# Fitting a helical minibinder to a fungal lectin domain

A phenylalanine on one of the target's strands gives this site its character, presenting an aromatic ring with a proline and a second phenylalanine nearby and acidic loop residues off to one side. The target is a ricin B lectin domain-containing protein from Botryobasidium botryosum FD-172 SS1, and the binder is a 69-residue minibinder. All structures and binding effects here are computed by a model, not measured.

Target sequence: MAPLLPGDYRIHRGTRDAALLGHSPGALVAFHQPSLHPNLRNWHIQPQHNGTYTIQNVKTGKFLAYPEKEDRVGGSLWPCQWRIEHGPDPSQYFLMVPGSPFVLDILESRSCVTHLALDFLHDKQGSSQVWTLTPSSD

Starting binder: DEIERLFDFYYREVKKLFKELEPFLSDEEKEKAIMTFKFVLSNKNKDFVVIMLKKLYRFLRRKKREIRR

The two are predicted to dock like this:
């Protein structure tokens, strides 16, 4: 259980990234093609004393946050804690709600924007619910 | 008030379904359900935990359909 180093990361699957869809209050985080504004897809990941992490958008300062009204992940002004566990491969991780079996995943949609949501962890051996965390600086 | 009533409804329905299906669940599946129940009881954000309860409910309903075959 090696801790993830603090720093700025892309949170992605292949060429698609978790990205904040804008600067407005209540902006949603979506699974998006590479943006012309790469700062909206960069997240500062900071360990906390209790072994969880905050995940803060570099551009907006908003935190990756649990859903409130709809089943969709968004940006919040308030810190939100995430448990980060290694997946099957070295660069792959589950982003989990601490103390629960729920992980960050995609919400399938017919629109051109695929939103993020929490889902019940199906299988730790399955790679469909993991994310690649790639340092975005240096 | 309304969100608290919704929480009570889903908690009761999900727990009832869990008790019905418990003999057919794997140890891992039982642990995940129990962990979810503990989490939703301790978390003050009721809108959030209702979402989590609905997802556990969906999982259990799927499991019930599989067992009836």
């Amino acid at each position: 259980m090696a801790p993830l180093l603090p720093g700025d990361y892309r949170i992605h699957r292949g060429t698609r990234d978790a990205a904040l869809l804008g600067h407005s209050p209540g902006a949603l985080v979506a699974f998006h093609q590479p943006s012309l504004h790469p700062n909206l897809r960069n997240w500062h990941i900071q360990p906390q004393h209790n072994g969880t992490y905050t995940i803060q958008n570099v551009k907006t300062g908003k935190f990756l946050a649990y859903p409130e009204k709809e089943d969709r992940v968004g940006g919040s002004l308030w810190p939100c804690q995430w448990r980060i566990e290694h997946g099957p491969d070295p660069s792959q991780y589950f982003l989990m709600v601490p103390g629960s079996p729920f992980v960050l995943d995609i919400l399938e949609s017919r629109s051109c924007v695929t939103h993020l949501a929490l889902d019940f962890l199906h299988d730790k051996q399955g790679s469909s619910q993991v994310w690649t965390l790639t340092p975005s600086s240096d | 008030d309304e969100i608290e009533r919704l929480f009570d409804f889903y908690y009761r329905e999900v727990k009832k379904l869990f008790k019905e299906l418990e003999p057919f669940l794997s140890d891992e599946e039982k642990e995940k359900a129990i962990m979810t129940f503990k989490f939703v009881l301790s978390n003050k954000n009721k809108d959030f935990v209702v979402i989590m309860l609905k997802k556990l409910y969906r999982f259990l309903r799927r499991k019930k359909r599989e067992i009836r075959r």

That central ring is the target's Phe102, and its neighbours are Pro101 and Phe120. The binder meets the site with helices 2 and 3. Each round mutates the reference, meaning the best design so far, and is compared with it.

## The nonpolar face around Val97 and Phe102

Round 1 tests Phe48His on helix 3, and predicted affinity decreases sharply. In the reference, Phe48 rests against the target's Tyr66, Pro67, Val97 and Leu118. Histidine keeps a ring but is smaller and more polar, probably a poor match for these largely nonpolar neighbours. The model cannot place the mutant with confidence, so its contacts are unknown.

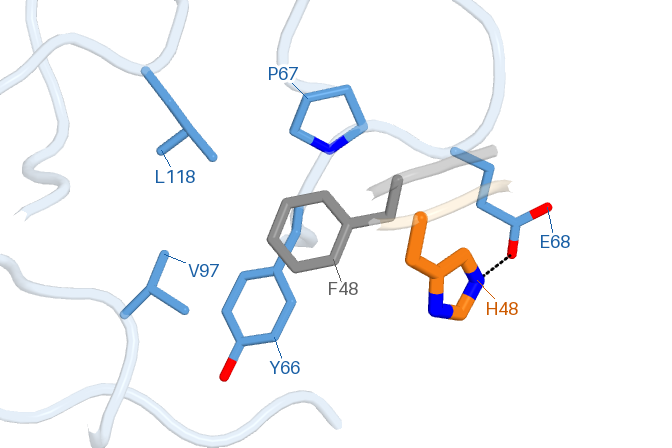
Phe48His near the target's Tyr66, Pro67, Val97 and Leu118, with the old side chain gray, the new one orange and target residues blue. Each close-up shows one of several predicted models, with close polar atoms joined by dashes; the text follows the consensus of the predictions, so the two can differ.

In round 2, Met52Asn comes out far behind in the prediction. Met52, one turn further along helix 3, lies on the target's Phe102. The mutant has no reliable placement, but a short amide plausibly covers the ring badly and pays a price for leaving water.

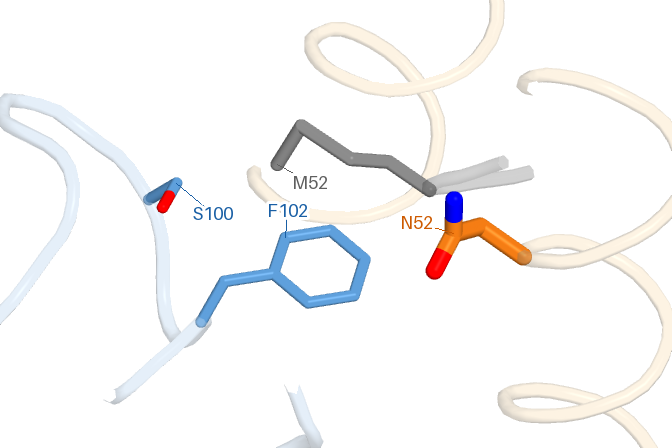
Met52Asn beside the target's Ser100 and Phe102.

Round 3 combines Lys32Leu, Phe39Trp and Phe59Ala, a set predicted to be very harmful. On helix 2, Lys32 contacts the target's Pro101 and Phe120 and hydrogen-bonds to the backbone of Leu121, while Phe39 covers Val97 and Ser100. Phe59, on helix 3, leans on Phe120. The mutations remove a hydrogen-bond donor, enlarge one ring and delete another. No trustworthy complex emerges, and the blame cannot be divided.

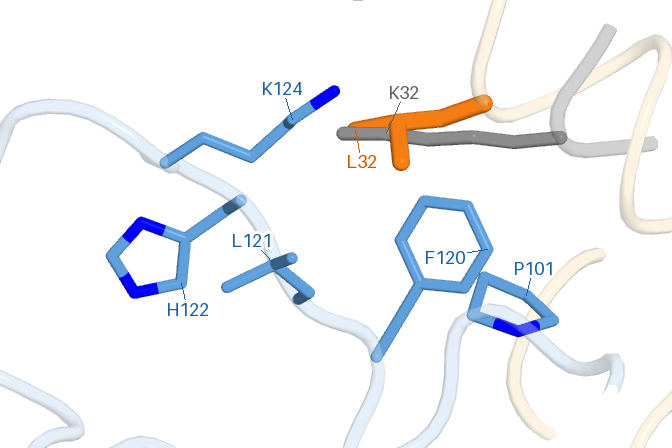
Lys32Leu near the target's Pro101, Phe120 and Leu121.

With Phe39Met, Ile51Lys and Leu56Ile in round 4, predicted affinity decreases steeply. Position 39 gives up its ring, Ile51 beside the target's Asp71 becomes charged, and Leu56 on Phe120 changes its branching. A lysine might seem suited to the acidic loop, but the binding mode is uncertain and its effect cannot be separated from the others.

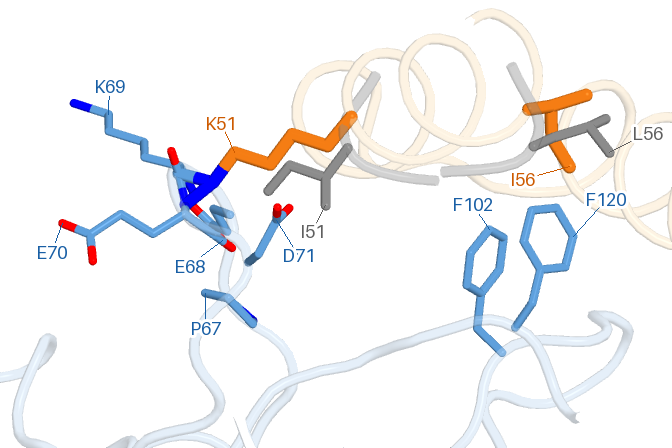
Ile51Lys and Leu56Ile with the target's Pro67 to Asp71, Phe102 and Phe120.

## Helix 3 between Asp71 and Phe120

Round 5 tests Lys55Ile, which comes out ahead in the prediction. Lys55 forms a salt bridge with the target's Asp71, contacts Phe102 and Leu118, and hydrogen-bonds to the Leu118 backbone. Isoleucine gives up the polar bonds, yet touches all these residues and adds Asp119 and Phe120. Elsewhere, the binder's Lys32 gains a hydrogen bond to the backbone of His122, and Ile51 reaches Glu68 and Lys69. Broader packing seems to outweigh the lost salt bridge, and Ile55 enters the reference.

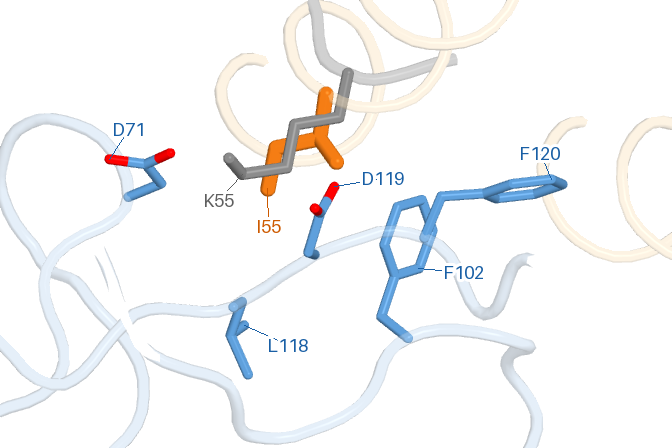
Lys55Ile among the target's Asp71, Phe102, Leu118, Asp119 and Phe120.

Ile55Asp, in round 6, is predicted to be severely harmful. The model finds no convincing way to seat this mutant. In the earlier arrangement, its carboxylate would sit near the target's Asp71 and Asp119 and against nonpolar side chains. Lysine and isoleucine both offer hydrocarbon surface without negative charge, which may be why they fit better.

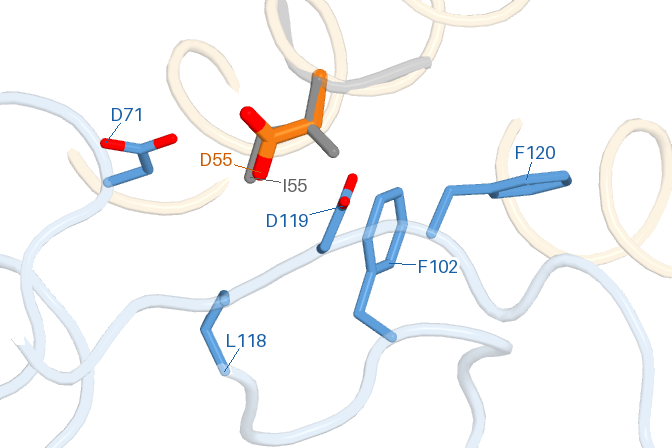
Ile55Asp laid onto the earlier design's pose, with the target's Asp71, Phe102, Leu118 and Asp119.

Round 7 tries Phe59Leu, and predicted affinity decreases greatly. Phe59 now spans the target's Phe120 and His122, whereas leucine reaches only Phe120. The binder's Ile51 also loses touch with Lys69, Glu70 and Asp71. The larger ring may therefore help hold the whole helix in position.

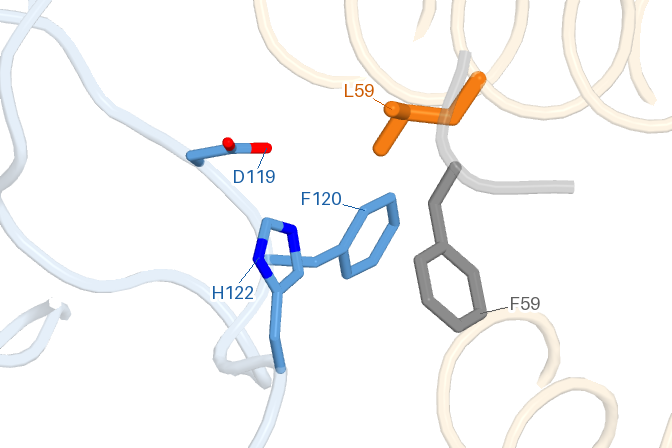
Phe59Leu next to the target's Asp119, Phe120 and His122.

In round 8, Ile51Ser finishes far behind in the prediction. Ile51 lies along the target loop from Pro67 to Asp71. Serine replaces this packing with a hydrogen bond to the backbone of Lys69, and the binder's Met52 picks up Leu118. These gains apparently fall short: even a charged loop has hydrocarbon surface worth covering.

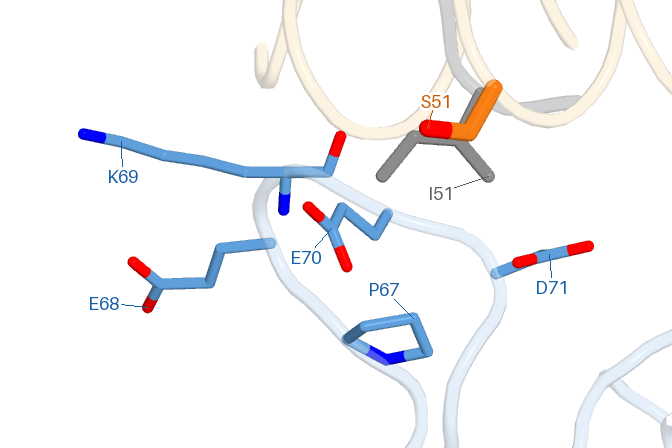
Ile51Ser along the target loop from Pro67 to Asp71.

Round 9 makes Met52Leu, and predicted affinity increases greatly. Both side chains sit on the target's Phe102, so the contacts alone do not explain the gain. Leucine is nonpolar, unlike the asparagine tried earlier, and less flexible than methionine, so it may fit the ring at a lower cost in freedom of movement. Leu52 joins Ile55 in the reference.

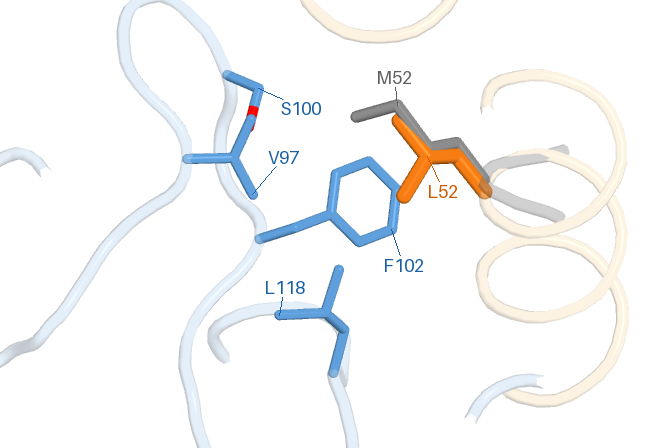
Met52Leu with the target's Val97, Ser100, Phe102 and Leu118.

## Helices 1 and 2 and their neighbours

Lys15Glu, in round 10, is predicted to be harmless, though no help either. Neither residue at this helix 1 position makes lasting contact with the target, which probably explains why reversing the charge matters so little. The reference keeps Lys15.

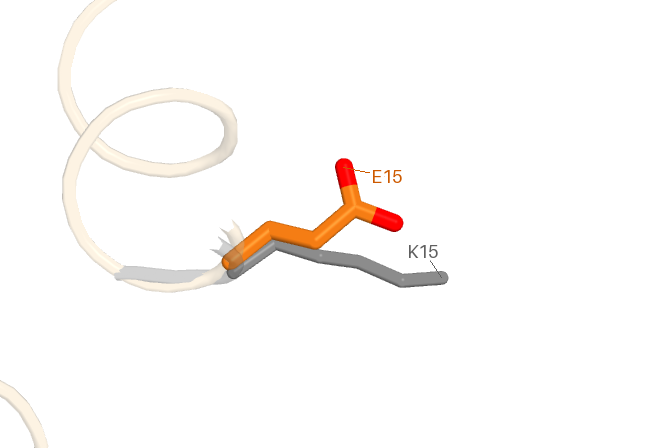
Lys15Glu, with no target residue close enough to draw.

For Phe39Ser in round 11, predicted affinity decreases sharply. Phe39 covers the target's Val97, Gly99 and Ser100, while serine only grazes Gly99 and Ser100. The small polar side chain seems to leave Val97 without a nonpolar partner on helix 2.

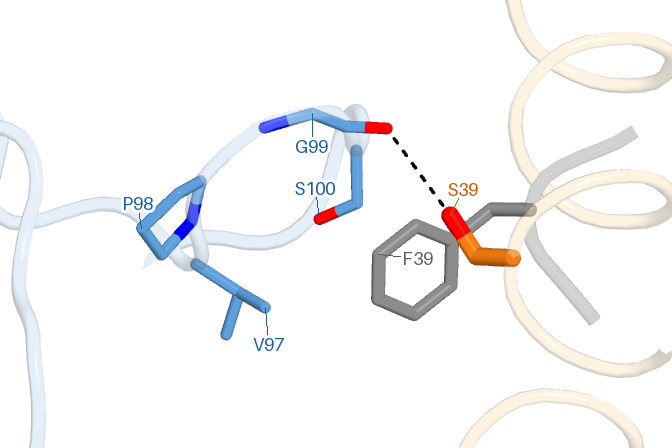
Phe39Ser facing the target's Val97 to Ser100.

Round 12 joins Lys32Arg, Ala33Val and Phe48Gln, and the design comes out behind in the prediction. Arg32 keeps the lysine's contacts and adds a hydrogen bond to the backbone of the target's His122. Position 33 only brushes Phe120 in either form, and the binder's Arg62 gains a salt bridge with Asp119. Gln48, however, retains Tyr66 while losing Pro67, Val97 and Leu118. That loss is the likeliest cause given round 1, although it is not isolated here.

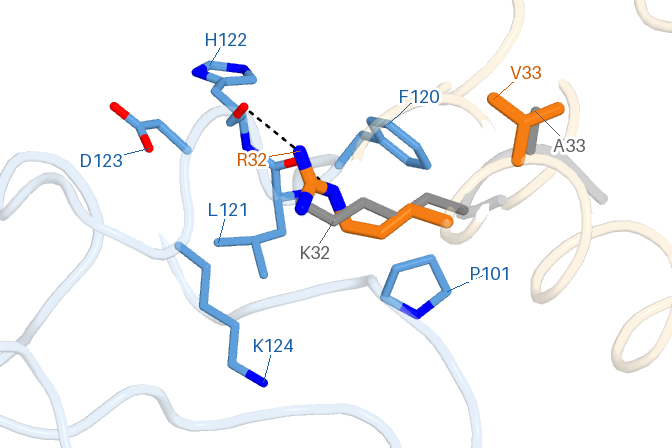
Lys32Arg and Ala33Val near the target's Pro101 and Phe120 to Lys124.

Round 13 brings together Ile3Ala, Lys32Arg and Ile55Lys, which are jointly predicted to be helpful. Position 3 has no persistent target contact before or after. Arg32 lies against the target's Pro101, Phe120 and Leu121, without the lysine's backbone hydrogen bond. Lys55 restores the salt bridge to Asp71 and the hydrogen bond to the Leu118 backbone, and Leu52 gains contact with Leu118. Meanwhile, the binder's Arg58 loses its own bridge to Asp71, and Phe39 lets go of Gly99.

All three mutations enter the reference, and none can take the credit alone. The return to lysine need not contradict round 5, since positions 3, 32 and 52 now differ.

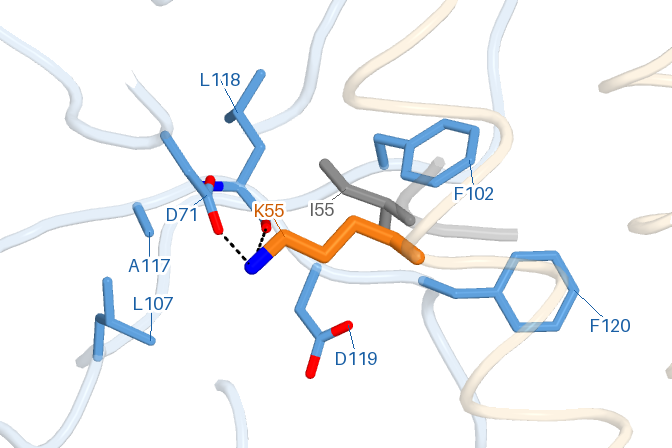
Ile55Lys with the target's Asp71, Phe102, Leu118, Asp119 and Phe120.

## The Pro101 and Phe120 side and the central face

In round 14, Arg32Ile is predicted to be harmful. Isoleucine keeps the target's Pro101 and Phe120 but misses Leu121. The binder's Asn45 and Ile51 gain contacts with Glu68, while Met35 loses Gly99, Leu52 loses Leu118 and Lys55 loses Asp119. Arginine's longer reach may help settle the binder across the site.

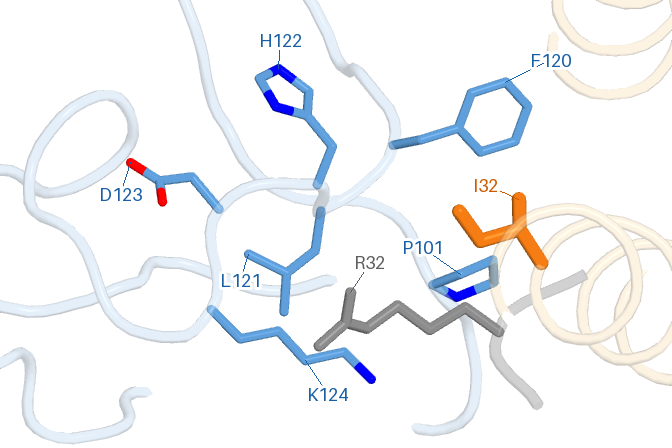
Arg32Ile near the target's Pro101, Phe120 and Leu121.

Round 15 combines Arg32Phe, Leu52Phe and Phe59Met, and falls far behind in the prediction. In the reference these positions meet the target's Pro101, Phe102, Phe120 and adjoining residues. The mutant's placement is unreliable, so crowding by the new rings and loss of the ring at 59 both remain possible explanations.

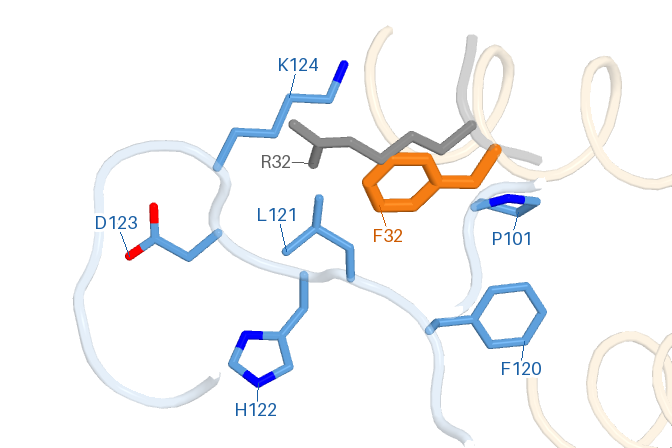
Arg32Phe beside the target's Pro101 and Phe120 to Lys124.

With Leu52Met in round 16, predicted affinity decreases by a wide margin. Methionine touches the target's Phe102 and Leu118 just as leucine does, although the binder's Met35 loses Gly99 and Lys55 loses Asp119. This mirrors round 9 in a different background, suggesting that shape matters here more than which neighbours are touched.

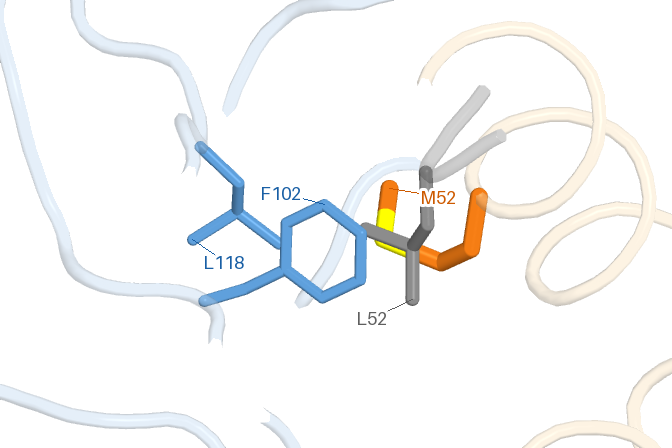
Leu52Met against the target's Phe102 and Leu118.

Round 17 tests Arg32Asn, Met35Thr and Leu56Thr, and comes out behind in the prediction. Asn32 trades packing on the target's Leu121 for a hydrogen bond to its backbone. Thr35 keeps Ser100 and Pro101 but loses Gly99, and Thr56 merely skims Phe102 and Phe120. The binder's Glu28 gains a hydrogen bond to the Lys124 backbone, while Leu52, Lys55 and Phe59 each shed a partner. Collectively, the new polar bonds do not appear to repay the thinner packing.

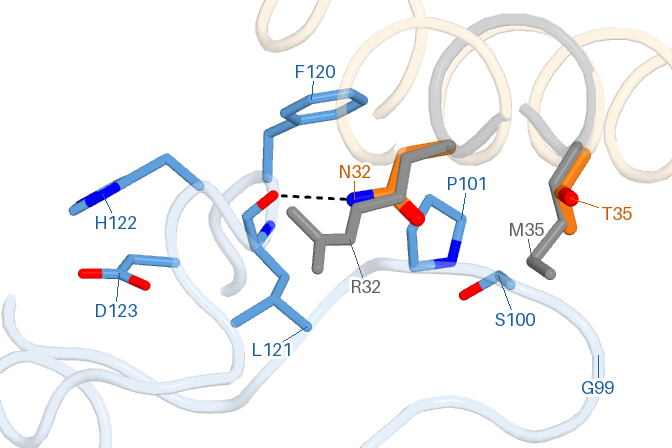
Arg32Asn and Met35Thr with the target's Gly99 to Pro101 and Phe120 to Asp123.

In round 18, Phe39Ala lowers predicted affinity. Alanine keeps the target's Ser100 but loses Val97, as serine did, and the binder's Arg32, Met35 and Leu52 also lose contacts. Asn45 gains a hydrogen bond to Glu68, but the binder's Asp47 comes close to that same acidic residue. Both small replacements suggest that position 39 needs enough bulk to reach Val97.

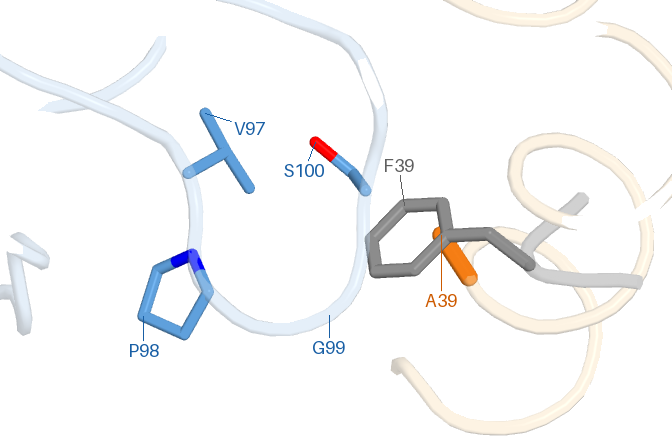
Phe39Ala facing the target's Val97 to Ser100.

## What the target wants

The best design overall is the one from round 13. It differs from the start by Ile3Ala, Lys32Arg and Met52Leu, comes out far ahead of it in the prediction, and has a confidently modelled interface.

Final binder: DEAERLFDFYYREVKKLFKELEPFLSDEEKERAIMTFKFVLSNKNKDFVVILLKKLYRFLRRKKREIRR

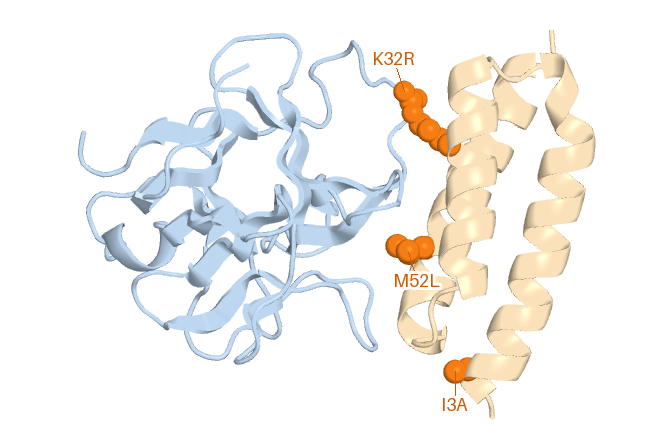
The final complex, with the target pale blue, the binder pale orange and side chains that differ from the start as orange spheres.

The predictions favor a broad nonpolar face on binder helices 2 and 3. The best-supported choice is leucine at 52, against the target's Phe102 and Leu118. Around it, they favor phenylalanine at 39 over Val97, at 48 against Tyr66, Pro67, Val97 and Leu118, and at 59 against Phe120 and His122, with isoleucine at 51 along the loop leading to Asp71. The binder's Met35, Thr36 and Leu56 complete the face, though none is tested alone.

Position 32 does well with a long, basic side chain that reaches the target's Leu121. Position 55 accepts lysine, which pairs with Asp71, or isoleucine, which relies on packing. The predictions argue against an acid at 55, methionine or asparagine at 52, smaller or more polar replacements for the three phenylalanines, and trading broad packing for an isolated hydrogen bond.